The target is Lipoprotein, possibly a single domain of it.

Target sequence: MKTWLTLPLLVLLLAGCAGKTAYRDSCAAELDAAWKEQSLAEAEGFAGTVSYSKAMALLTGAKTQQQFEAFRGCTQKAQKARFYLRESRAGR

Starting minibinder: GIVEEARARARLIIEATLEELERRRPTDPRELERILTTAITDATLTAFLEVLLLAAEDGDDPDAADDRAERVAIEMAIEAGREVQRVIRRLQ

Predicted complex (target, then binder):
Amino acid sequence: MKTWLTLPLLVLLLAGCAGKTAYRDSCAAELDAAWKEQSLAEAEGFAGTVSYSKAMALLTGAKTQQQFEAFRGCTQKAQKARFYLRESRAGR
Amino acid sequence: GIVEEARARARLIIEATLEELERRRPTDPRELERILTTAITDATLTAFLEVLLLAAEDGDDPDAADDRAERVAIEMAIEAGREVQRVIRRLQ
């Protein structure tokens, strides 16, 4: 009888930790993808584009936010950086 | 103000890069790309962190400080890219 009442409470505690871990994971995943795309843009000769400069600024800010555990902001900046890297590689 | 101080510090990075290029006059395209990327990232990091630091000292809203830091960092990344690229084109 008592074991059934304690299980829902334990699940709630784990859900709190999972939420922070999910944001940490999305920040890391988006940064990893963005750095791979940055390497491609540089190798293809797009390092001189305005879009590349914007992407580098956003990647730098995202990495800084990751270090401060601001993972939602990190994810958002990394996603913006990937947009500008696609623009750079398209010659825009 | 905060923005002017951050810009001034970031411009010191850009000026140091330009002086190195004029002094060394490197010709290897891969080295020139690394110098360009480094100047962009160093100027960006300097601008982003200076805005965040100075805004925190003033007690500014963290979300507003982050938006301002992003805008200044993007501005300085574009400036670094433009100024360093202009010198690189002269060397080639």
């Amino acid at each position: 009888m008592k074991t059934w009442l304690t299980l829902p409470l334990l699940v709630l505690l784990l859900a709190g930790c999972a939420g922070k871990t999910a944001y940490r994971d999305s920040c890391a995943a988006e940064l990893d993808a963005a750095w791979k795309e940055q390497s491609l843009a540089e190798a293809e000769g797009f390092a001189g584009t305005v879009s590349y400069s914007k992407a580098m600024a956003l990647l730098t800010g995202a990495k800084t936010q990751q270090q401060f555990e601001a993972f939602r902001g990190c994810t958002q900046k990394a996603q913006k950086a990937r947009f500008y890297l696609r623009e750079s590689r398209a010659g825009r | 103000g905060i923005v002017e101080e951050a810009r001034a510090r970031a411009r010191l990075i850009i000026e140091a890069t330009l002086e190195e290029l004029e002094r060394r006059r490197p010709t290897d395209p891969r080295e020139l790309e690394r110098i360009l990327t480094t100047a962009i990232t160093d100027a960006t990091l300097t601008a982003f962190l200076e805005v965040l630091l100075l805004a925190a000292e003033d007690g500014d809203d963290p979300d507003a400080a982050d938006d301002r830091a992003e805008r200044v960092a993007i501005e300085m990344a574009i400036e670094a890219g433009r100024e360093v690229q202009r010198v690189i084109r002269r060397l080639q």

All structures and binding changes are computed rather than measured, with outcomes reflecting how a structure prediction model rates each interface.

## Mutant 1

The binder first receives D66->L + I78->F. In helix 3, D66 hydrogen-bonds to target Q65 and pairs with target K77, while I78 rests against target V50 and K54. Predicted affinity falls sharply, and no reliable bound arrangement emerges. Lost polar contacts or a crowded ring could be responsible. The starting design remains the reference, the best so far, on which new mutants are built.

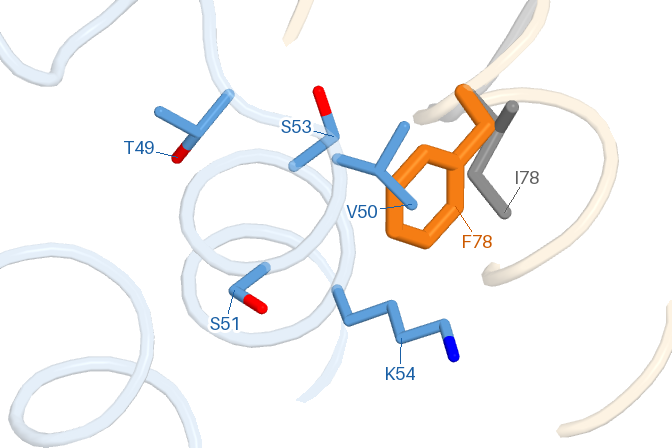
I78->F overlaid on the reference pose near target V50 and K54, with the old side chain gray, the new one orange and target residues blue. Throughout, dashed lines are the polar contacts of just the one model drawn; the discussion ignores those that don't recur across predictions.

## Mutant 2

F48->H alters a helix 2 ring lying over target G61 and T64. The mutant ranks lower, and its placement is uncertain. The shallow surface at a glycine probably suits phenylalanine better than the smaller, more polar histidine.

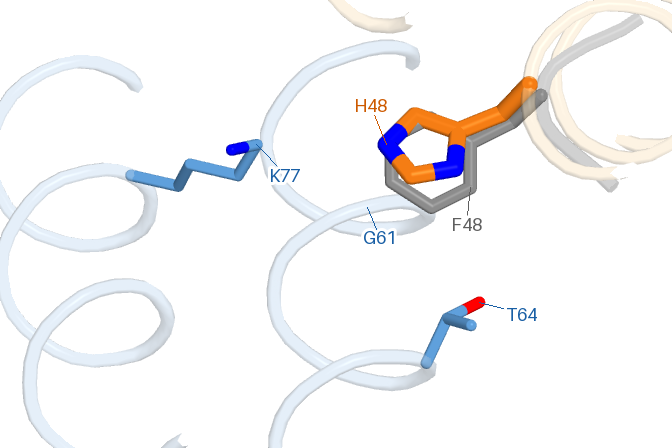
F48->H beside target G61, T64 and K77.

## Mutant 3

R86->E reverses a helix 3 charge that has no consistent contact with the target. The predicted effect is neutral, and R86 stays. Glutamate also lies outside the interface, which likely explains the result, although binder I40 loses touch with target Y52.

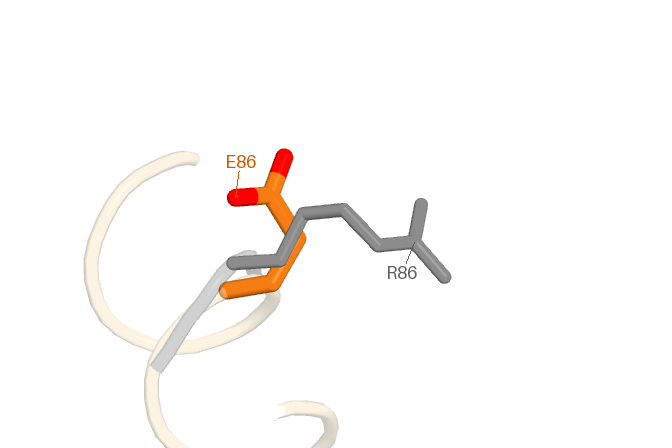
R86->E, with no target residue near enough to draw.

## Mutant 4

E70->Y replaces a helix 3 glutamate that touches target L58 and forms salt bridges with target K77 and K80. The modelled interface deteriorates severely, leaving no trustworthy complex. A neutral ring presumably cannot substitute for a carboxylate paired with these lysines.

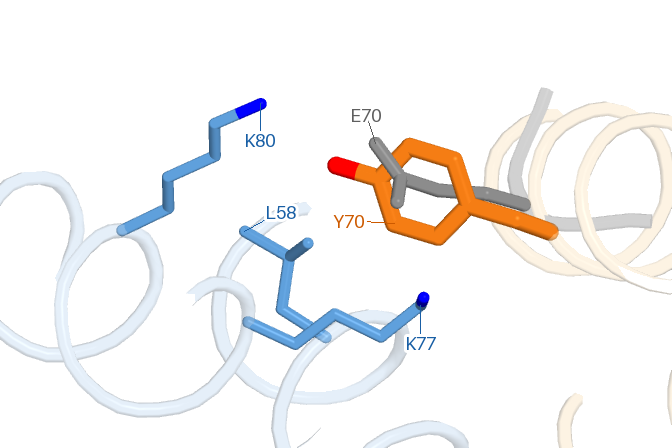
E70->Y near target L58, K77 and K80.

## Mutant 5

A77->I enlarges a helix 3 residue set against target S53. The mutant is far inferior by the score. The model cannot place it reliably, suggesting that the helices approach too closely here to admit a branched side chain.

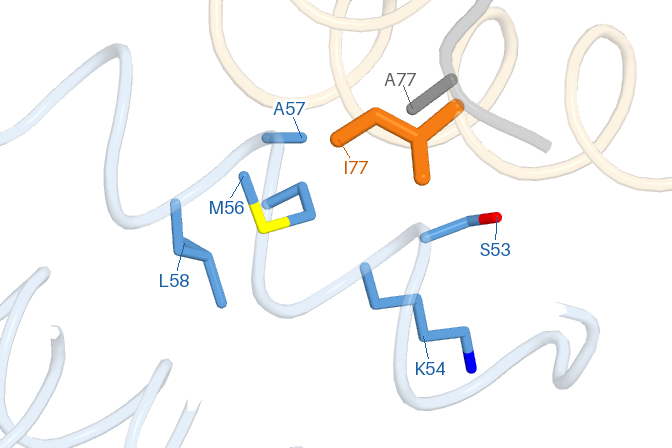
A77->I overlaid on the reference pose near target S53, K54 and A57.

## Mutant 6

T44->A shortens a helix 2 residue touching target A57 and T60. Predicted affinity rises greatly, and this mutant becomes the reference. Alanine retains only the A57 contact, while binder E33 now meets target E42. Removing threonine's branch and hydroxyl may let the helices settle together without burying a polar group.

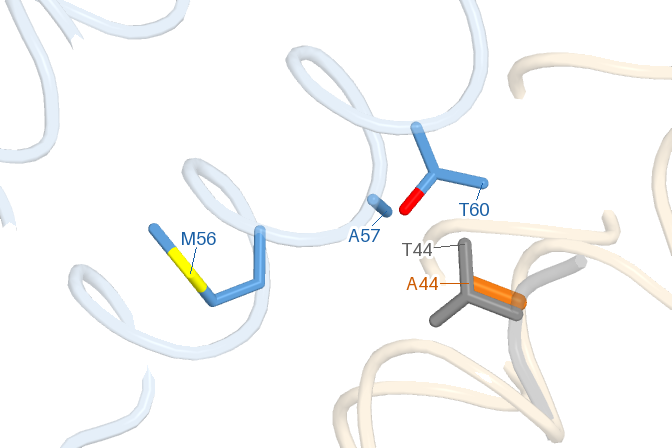
T44->A opposite target M56, A57 and T60.

## Mutant 7

E33->Q neutralizes a helix 2 glutamate lying against the likewise negative target E42. The modelled interface improves, and the mutation is carried forward. Glutamine still touches E42 and now hydrogen-bonds to its backbone, plausibly exchanging repulsion for attraction with little change in size.

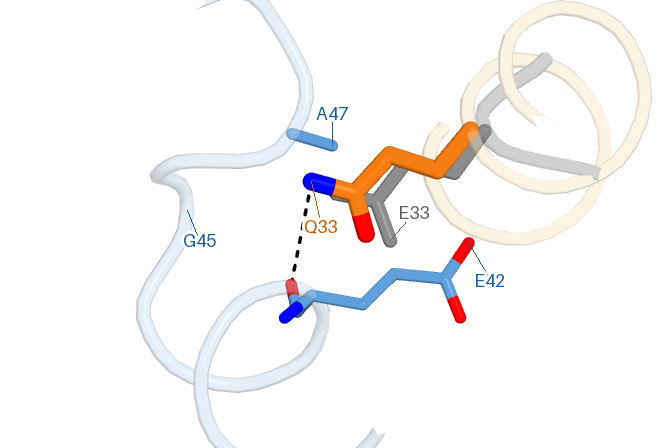
E33->Q near target E42, G45 and A47.

## Mutant 8

T37->Y replaces a helix 2 threonine hydrogen-bonded to target E42 and Y52. The predicted effect is negative. Tyrosine reaches target M56 but makes neither bond, probably because its hydroxyl sits much farther from the backbone.

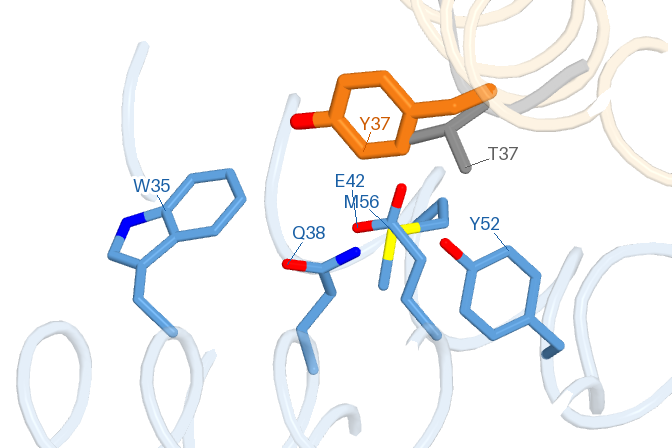
T37->Y among target E42, Y52 and M56.

## Mutant 9

T37->R + A77->T changes that same threonine together with the alanine facing target S53. The mutant ranks far lower and has no well-defined binding mode. Disrupted hydrogen bonds and crowding would each fit the earlier single mutants, but their contributions cannot be separated.

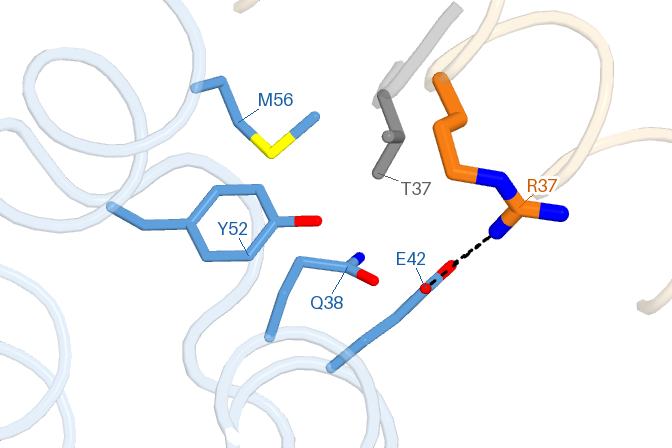
T37->R near target Q38, E42 and Y52.

## Mutant 10

I13->P + Q85->I alters a helix 1 residue outside the interface and a helix 3 glutamine touching target G48. The pair is superior by the score, and both mutations enter the reference. P13 makes no lasting target contact, I85 still meets G48, and binder Q33 gains target G45. A nonpolar side chain may suit this loop, while proline, usually disruptive in helices, may shift the fold; neither can be credited alone.

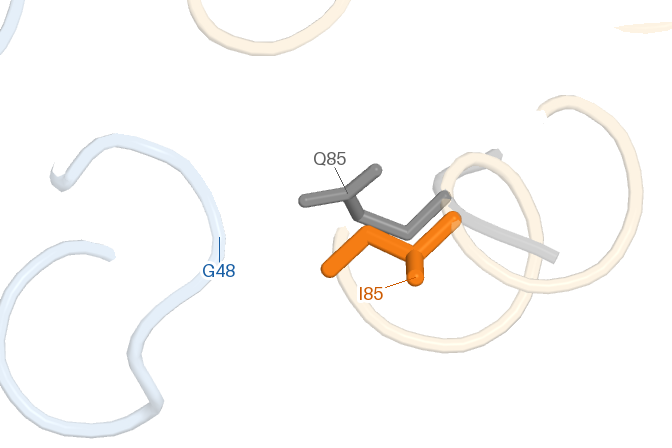
Q85->I beside target G48.

## Mutant 11

L36->I reshapes a helix 2 side chain resting on target A47. Predicted affinity is essentially unchanged, so leucine stays. Isoleucine meets target F46 instead, binder Q33 trades target G45 for E42, and binder I85 adds target T49. These exchanges appear to balance out.

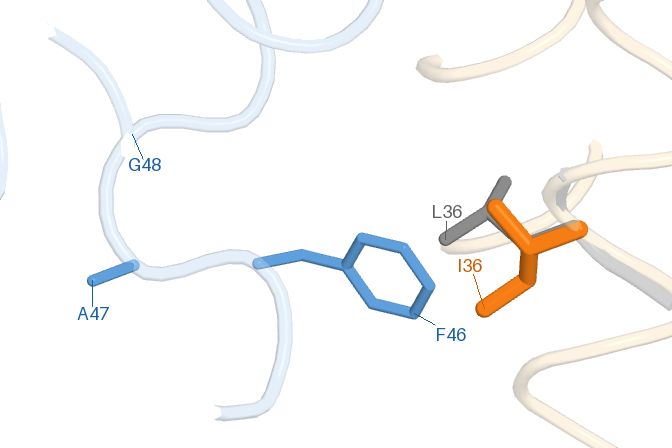
L36->I beside target F46, A47 and G48.

## Mutant 12

R34->Y replaces a helix 2 arginine whose backbone hydrogen-bonds to target E42. The modelled interface deteriorates markedly. Tyrosine makes no persistent target contact, and binder Q33 loses target G45. A backbone bond needs no particular side chain, so the cause may be a local shift or the loss of positive charge near E42.

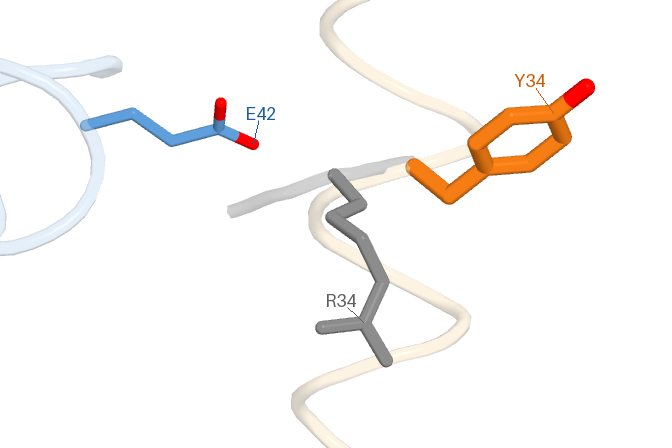
R34->Y near target E42.

## Mutant 13

L36->Y + L45->H exchanges helix 2 leucines that touch target A47 and T60, respectively. The mutant ranks about level with the reference and is not retained. Y36 meets target F46 and Y52, H45 keeps the T60 contact, and binder Q33 adds target E42. Both positions seem tolerant, although opposing effects could cancel.

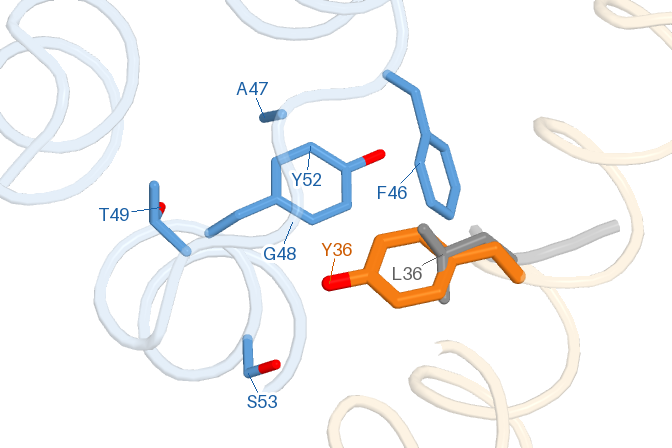
L36->Y near target F46, A47 and Y52.

## Mutant 14

E70->L + I85->V removes the glutamate that touches target L58 and bridges target K77 and K80, and trims the residue against target G48. Predicted affinity falls steeply, with no dependable docking. Given mutant 4, the lost charge is the likelier cause, though valine may contribute.

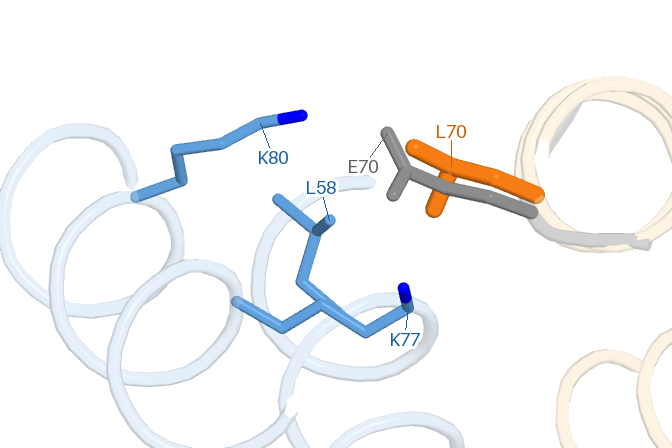
E70->L overlaid on the reference pose near target L58, K77 and K80.

## Mutant 15

I40->M changes a helix 2 residue nestled against target Y52, S53 and M56. The modelled interface is about as good as before, and isoleucine stays. Methionine keeps the same partners, suggesting that either hydrophobic shape fits. Binder Q33, T37 and A44 gain target E42, M56 and T60, respectively, while Q33 loses target G45 and binder A77 loses its backbone hydrogen bond to S53.

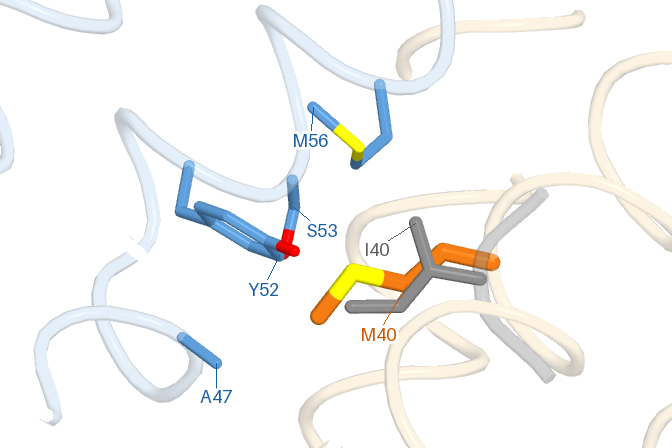
I40->M against target Y52, S53 and M56.

## Mutant 16

T37->Y + I78->H replaces the threonine bonded to target E42 and Y52 and the isoleucine against target V50 and K54. The predicted effect is strongly negative, and the binder's position is unresolved. T37->Y was already unfavorable alone, and a polar ring at a nonpolar contact probably compounds the loss.

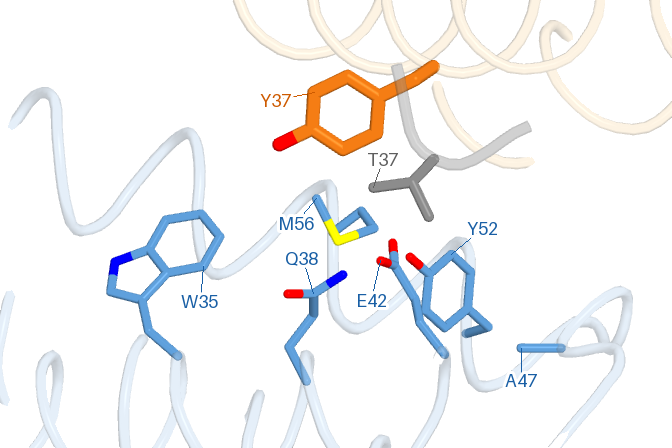
T37->Y near target Q38, E42, Y52 and M56.

## Mutant 17

A77->N alters the alanine that touches target S53 and hydrogen-bonds to it through the backbone. The mutant ranks much lower and yields no credible complex. As polar and nonpolar replacements both fare poorly, size is the likely constraint.

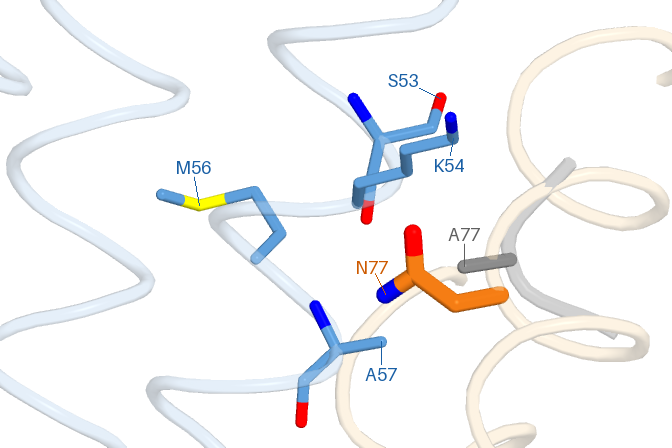
A77->N near target S53, K54 and A57.

## The final design

The best design is mutant 10, which carries I13->P + E33->Q + T44->A + Q85->I and ranks far above the start, with a confidently predicted interface.

Final sequence: GIVEEARARARLPIEATLEELERRRPTDPRELQRILTTAITDAALTAFLEVLLLAAEDGDDPDAADDRAERVAIEMAIEAGREVIRVIRRLQ

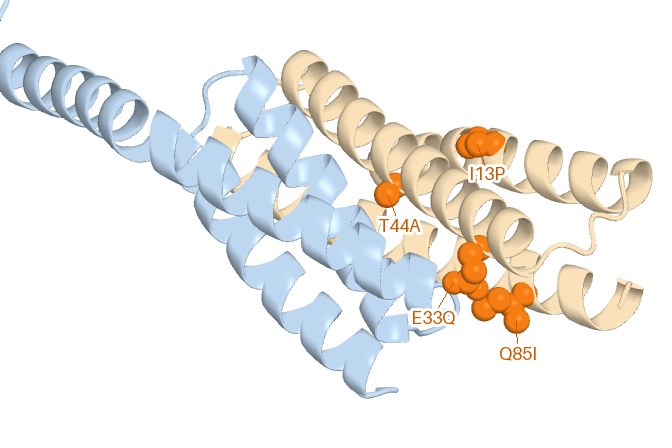
The final complex, with the target pale blue, the binder pale orange and side chains that differ from the start as orange spheres.

The predictions favor a binder that lays helices 2 and 3 against the target, with alanines at positions 44 and 77 facing target A57 and S53. Hydrophobic residues surround them: isoleucine or methionine at 40, phenylalanine at 48, and isoleucine at 74 and 78, although 74 is never varied and 78 never alone. Position 36, and perhaps 45, allows more freedom.

The favored polar residues are an acid at binder position 70 for target K77 and K80, probably supported by binder D66, and Q33, R34 and T37 around target E42 and the adjoining loop. In the final model, Q33 hydrogen-bonds to the backbone of target F46 and A47. The predictions disfavor added bulk at binder positions 44 and 77, a negative charge at 33, tyrosine at 34 or 37, histidine at 48, and loss of the acid at 70.